Engineer: How does a small helical binder grip a surface where a few greasy side chains sit among many acidic ones? That is the problem at this site on the acyl carrier protein from Pseudorhodoplanes sp.

The target sequence is: MALLRIALALLVTCTVARSATSLSVAGCQGAVTGLIADHFDVENPKVVPRANLEKDLGADDLDQVELVLAMEELFKIEIPDDEADRLKTVGDMVAFANRNAKTGCR

The starting minibinder, 78 residues long, is: SIKRVMHRVAQKLFNLITAYGVSSFEEAKLIIRDFYYLMEGVVDYVIENGIDLSDDELEELLDKVFDEHFEKVKEALN

A model of the two together, with the target as the first chain:
Amino acid sequence: MALLRIALALLVTCTVARSATSLSVAGCQGAVTGLIADHFDVENPKVVPRANLEKDLGADDLDQVELVLAMEELFKIEIPDDEADRLKTVGDMVAFANRNAKTGCR
Amino acid sequence: SIKRVMHRVAQKLFNLITAYGVSSFEEAKLIIRDFYYLMEGVVDYVIENGIDLSDDELEELLDKVFDEHFEKVKEALN
């Protein structure tokens, strides 16, 4: 019977993973590769800048949506559709984060 | 793992909104984002209250959240 209803205030995401990696050196590459490795449950050595999200990591349309959402939450940015379309590789995502991240990288 | 459970439930929603005719990336992103906020809220509640759920029990709970959310989406599309 009971409709499981969660009356939660809008949460800015609980993004605990950001804290641990923000002490890393060198821009957003560590944060982005960690986000991608976690998403696909793959080992870090496979998440290299040249890796193609679809061809090498197996991203489908939902994966692309989820990765874009994860970047927006982690870096406190909004990624327009036309920008999201250009994120084909890990390196594309790193470059975008380096240009646009407001937090989460340092 | 919680993340895998949430992904499986989100896949069900994504498949349905695609079949229902939602084809815009922006619209799909917003619908999936809103649903993720709902799921994260449920998971946070469960953790904060010390409720011990297996992955299967969590998935069943989130499936009910999906069913309720989708009914609201269907009403809004009327």

Analyst: Every structure and change in binding here is a prediction, with nothing measured. The binder's first helix meets the target's Asp61, Leu62 and Glu66, while its second runs across Val65, Val68 and Leu69 toward Asp81.

Engineer: Each substitution goes into the working design, the binder's best version so far. What does glutamate 40 to arginine do?

Analyst: It scores below the starting design. Glu40, in the second helix, has no stable contact with the target, and the arginine mutant has no reliable modelled pose. The contacts leave the loss unexplained.

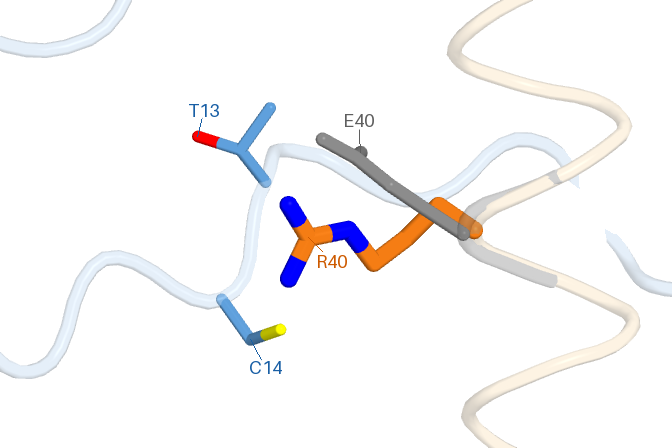
Glutamate 40 to arginine, overlaid on the earlier pose near target Thr13 and Cys14, with the old side chain gray, the new one orange and target residues blue. The close-ups each come from a single predicted structure, whose polar contacts are dashed; some don't hold up in repeat predictions, and the text doesn't count them.

Engineer: And phenylalanine 14 to tyrosine, in the first helix?

Analyst: That is predicted to be tolerated. Both rings rest against the target's Asp61 and Leu62, so the added hydroxyl seems to fit without contributing. Phe14 stays.

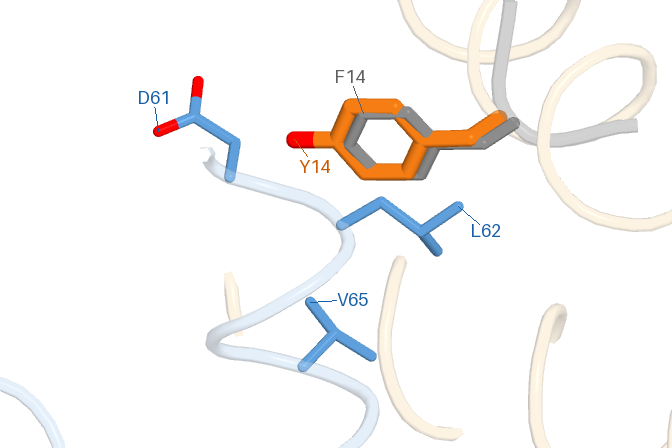
Phenylalanine 14 to tyrosine, with target Asp61, Leu62 and Val65.

Engineer: What about glutamine 11 to leucine, one turn earlier?

Analyst: The mutant scores level with the working design. Leucine lies against the target's Leu62 just as glutamine does, and making that contact greasier brings no evident benefit.

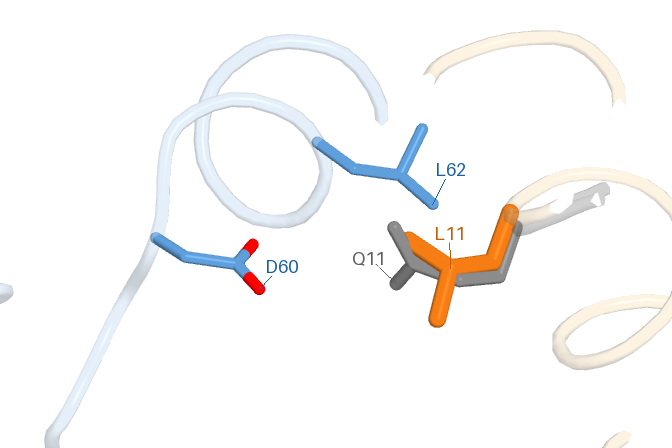
Glutamine 11 to leucine, with target Asp60 and Leu62.

Engineer: How does glutamate 68 to threonine fare?

Analyst: The prediction is essentially unchanged. Neither side chain engages the target steadily from this spot in the third helix, which may be why the lost charge matters little.

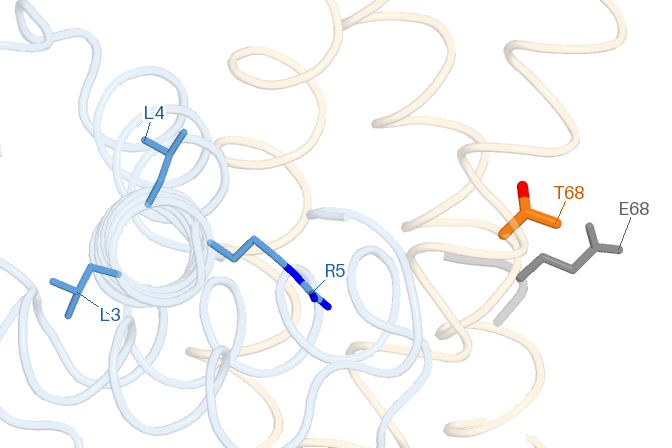
Glutamate 68 to threonine, with target Leu3, Leu4 and Arg5.

Engineer: Tyrosine 37 to proline, in the second helix?

Analyst: It comes out even in the prediction. Tyr37 only grazes the target's Glu73, and proline makes no lasting contact. The binder's Glu26 also loses its hydrogen bond to the backbone of target Asp81. Proline often strains helices, though no penalty shows here. The substitution is not kept.

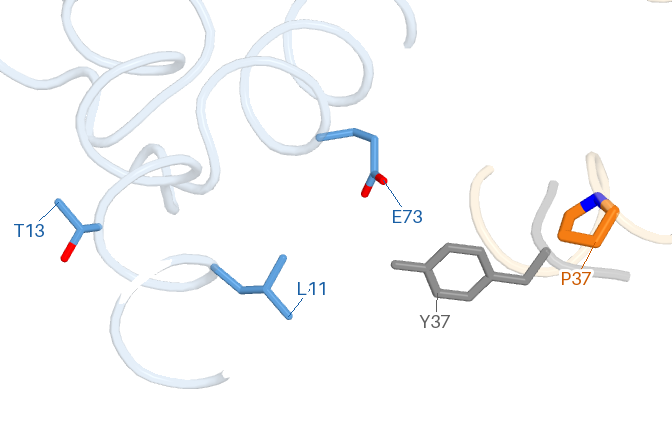
Tyrosine 37 to proline, with target Leu11, Thr13 and Glu73.

Engineer: What happens with phenylalanine 25 to asparagine?

Analyst: A predicted loss. Phe25, early in the second helix, nestles among the target's Val65, Val68, Asp81 and Ala84. Asparagine still touches Asp81 and hydrogen-bonds to Asp85, but leaves the nonpolar residues.

Elsewhere, the binder's Ile32 parts from target Leu69, and its Glu26 gains a backbone hydrogen bond to Asp81 while bringing like charges close. The new polar bonds probably cannot repay the lost hydrophobic packing.

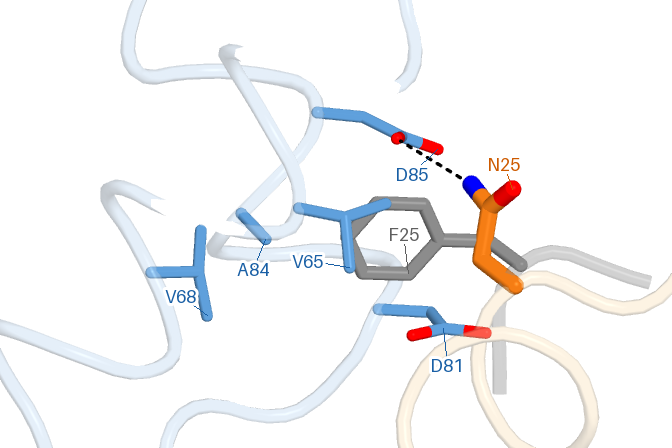
Phenylalanine 25 to asparagine, with target Val65, Val68, Asp81, Ala84 and Asp85.

Engineer: And lysine 64 to arginine?

Analyst: Neither gain nor loss is predicted. This third-helix position keeps its positive charge and has no persistent target contact either way.

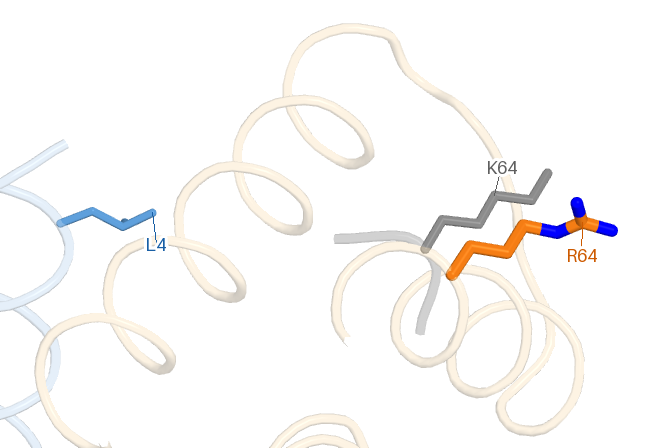
Lysine 64 to arginine, with target Leu4.

Engineer: What about phenylalanine 14 to histidine?

Analyst: It is predicted to be severely damaging. Phe14 covers the target's Asp61 and Leu62, whereas the histidine mutant cannot be placed with confidence. Since tyrosine is tolerated, the position seems to need a larger, less polar ring than histidine offers.

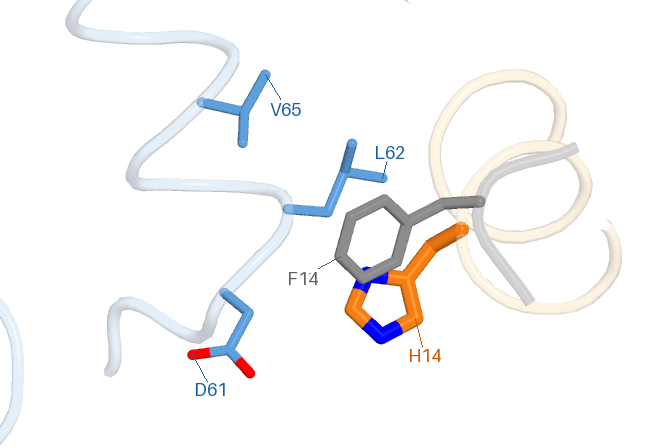
Phenylalanine 14 to histidine, overlaid on the earlier pose with target Asp61, Leu62 and Val65.

Engineer: How does arginine 33 to isoleucine do?

Analyst: It scores far below the working design. Arg33 leans from the second helix onto the target's Leu69. Isoleucine might seem a natural partner for leucine, yet no dependable pose emerges. Arginine's reach, or its charge near an acidic surface, may be what counts.

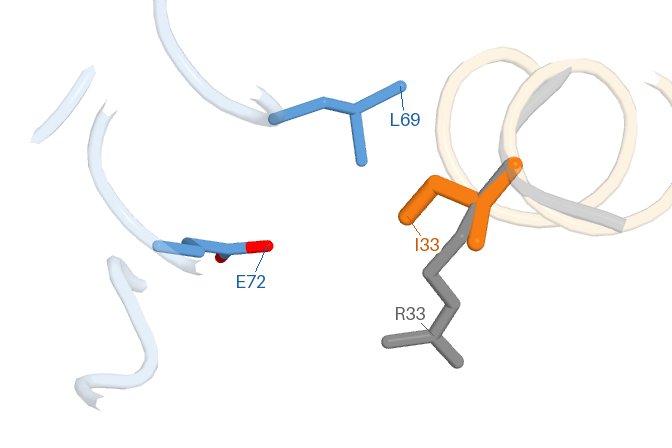
Arginine 33 to isoleucine, overlaid on the earlier pose with target Leu69 and Glu72.

Engineer: Lysine 29 to tyrosine, in the same helix?

Analyst: That comes out behind in the prediction. Lys29 lies along the target's Val65, Leu69 and Glu72, forms a salt bridge with Glu72 and hydrogen-bonds to the backbone of Ile79. The mutant's pose is uncertain, but a rigid, neutral ring presumably cannot replace a flexible, greasy stem with a charged tip.

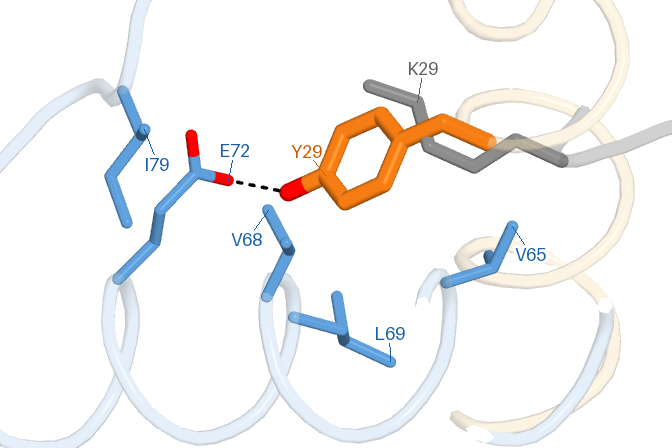
Lysine 29 to tyrosine, with target Val65, Val68, Leu69, Glu72 and Ile79.

Engineer: And tyrosine 36 to arginine?

Analyst: It is predicted to be tolerated. Both residues rest on the target's Glu66, and tyrosine's hydrogen bond to it becomes a salt bridge. The binder's Arg4 gains bonds to target Asp63 and the His39 backbone, and its His7 to Asp63, while its Glu26 lets go of the Asp81 backbone. These changes yield no net advantage, so Tyr36 stays.

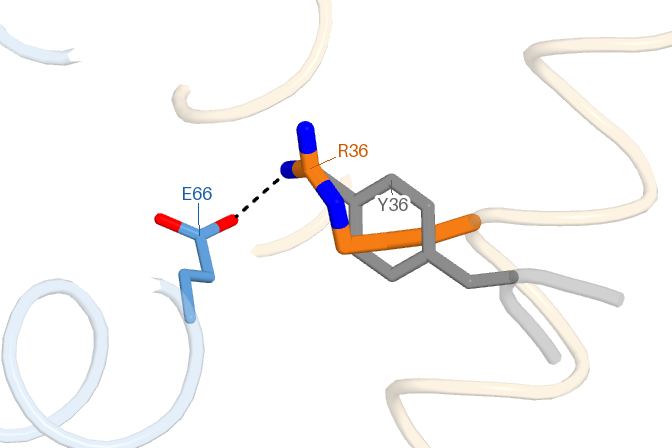
Tyrosine 36 to arginine, with target Glu66.

Engineer: What does glutamate 26 to arginine do?

Analyst: It gives a predicted gain and enters the working design. Glu26 hydrogen-bonds to the backbone of the target's Asp81, but places a negative charge among acids. Arginine forms a salt bridge with target Glu78 and bonds to Asp81 through the backbone. Reversing the charge likely turns repulsion into attraction.

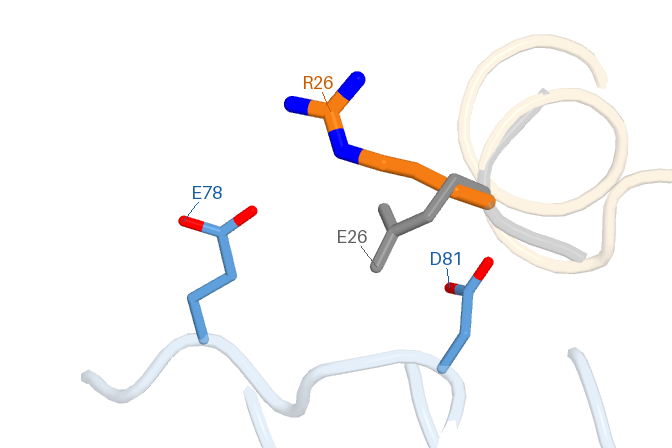
Glutamate 26 to arginine, with the old binder overlaid on the new pose near target Glu78 and Asp81.

Engineer: Glutamine 11 to histidine?

Analyst: The mutant scores about the same as the working design, which now carries Arg26. Histidine keeps the contact with target Leu62 and adds a hydrogen bond to Asp60. An exposed bond competes with water, perhaps explaining the lack of benefit. Gln11 stays.

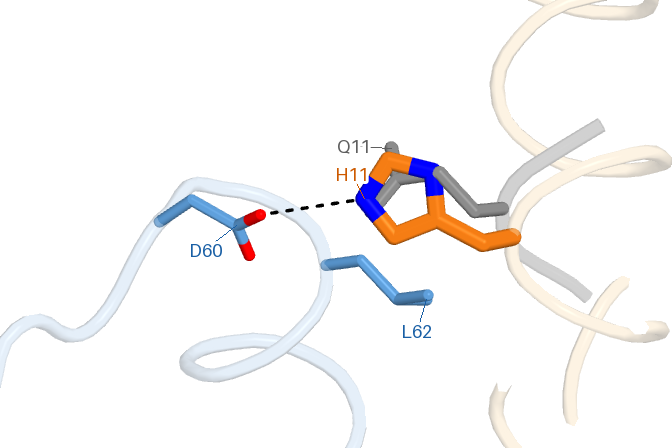
Glutamine 11 to histidine, with target Asp60 and Leu62.

Engineer: How about serine 24 to alanine?

Analyst: It is neutral in the prediction and is not kept. Ser24, in the loop before the second helix, just brushes the target's Asp81. Alanine gives up that touch at no apparent cost.

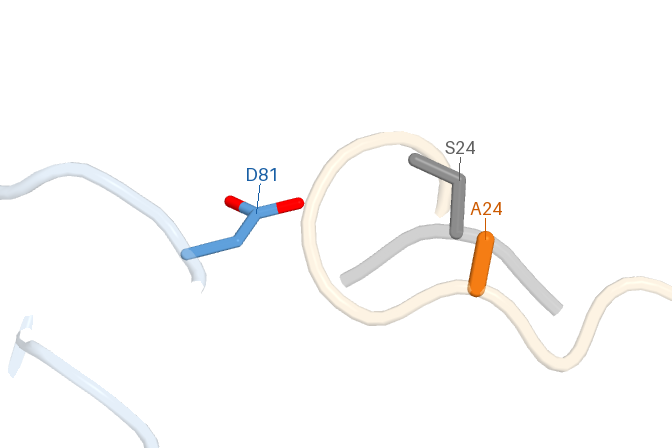
Serine 24 to alanine, with target Asp81.

Engineer: And leucine 16 to alanine, in the first helix?

Analyst: That comes out ahead in the prediction and joins Arg26 in the working design. Neither residue holds a contact with the target, but the pose shifts. A smaller side chain may let the helices settle differently, though the contacts do not establish a cause.

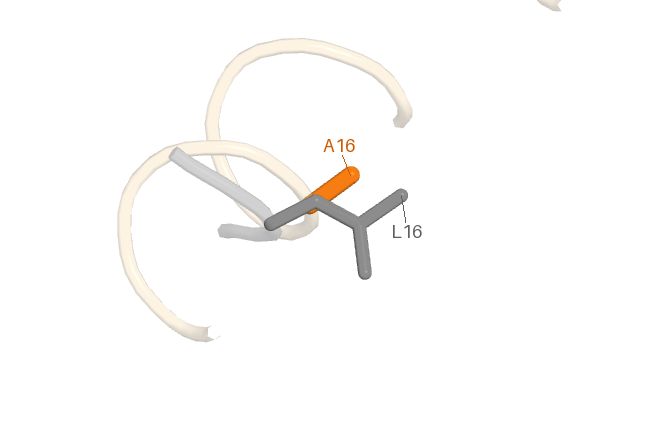
Leucine 16 to alanine, with no target residue close enough to draw.

Engineer: What happens with lysine 3 to tyrosine?

Analyst: It is predicted to be damaging. In the working design, Lys3 forms a salt bridge from the start of the first helix to the target's Asp38. Tyrosine merely skims target Ala7, so losing the charge pair is the likely cause.

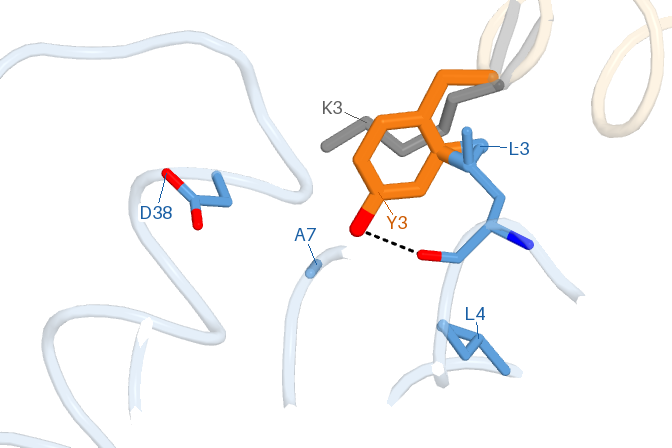
Lysine 3 to tyrosine, with the old binder overlaid on the new pose near target Ala7 and Asp38.

Engineer: And phenylalanine 14 to arginine?

Analyst: A large predicted loss. The ring's packing on target Asp61 and Leu62 gives way to a complex with no trustworthy pose. Despite the nearby acids, this position appears to favor a broad, mostly nonpolar ring over a positive charge, consistent with the tyrosine and histidine mutants.

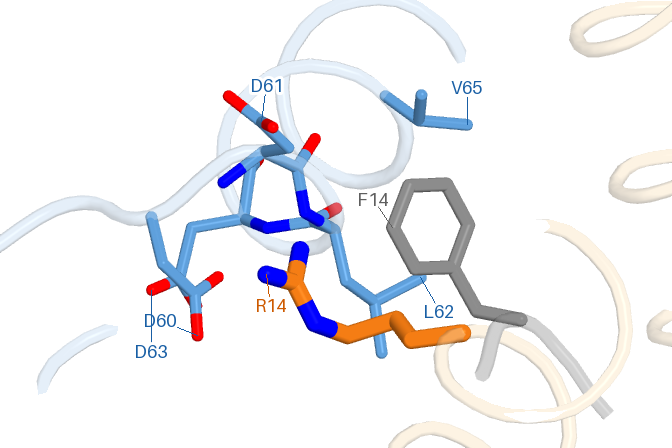
Phenylalanine 14 to arginine, overlaid on the earlier pose with target Asp60, Asp61, Leu62, Asp63 and Val65.

Engineer: Which design is best overall?

Analyst: The one combining glutamate 26 to arginine with leucine 16 to alanine. It scores far above the start, and its interface is predicted with confidence.

Its sequence is: SIKRVMHRVAQKLFNAITAYGVSSFREAKLIIRDFYYLMEGVVDYVIENGIDLSDDELEELLDKVFDEHFEKVKEALN

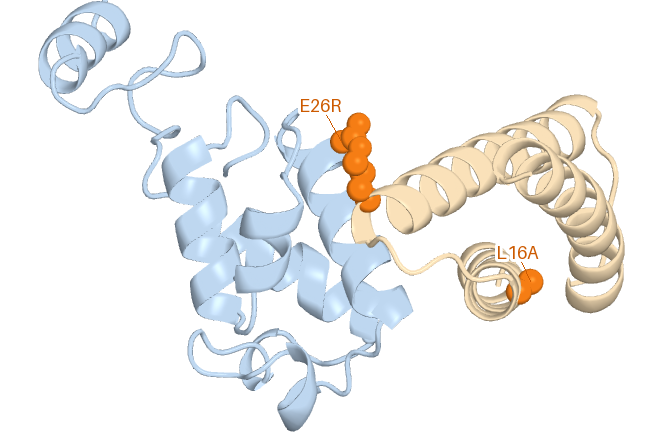
The final complex, with the target pale blue, the binder pale orange and the side chains that differ from the start as orange spheres.

Engineer: So what does this target want from a binder?

Analyst: The predictions favor a hydrophobic center edged with well-placed positive charges. At the center, the binder's Phe14, or a tyrosine, covers target Leu62, Phe25 sits against Val65, Val68 and Ala84, and Ile32 meets Leu62 and Val65. The long stems of Lys29 and Arg33 lie on Leu69.

Around that, the binder's Lys3, Arg4, Arg26 and Lys29 pair with the target's Asp38, Asp41, Glu78 and Glu72, respectively. The binder's His7 and Tyr36 hydrogen-bond to target Glu66. Position 36 also accepts arginine, position 11 takes leucine or histidine, and alanine is favored over leucine at 16.

The predictions argue against histidine or arginine at 14, asparagine at 25, tyrosine at 3 or 29, isoleucine at 33 and arginine at 40. Even on this acidic target, they favor added positive charge only selectively, as at 26, where it replaces an acid and finds a partner without displacing hydrophobic packing.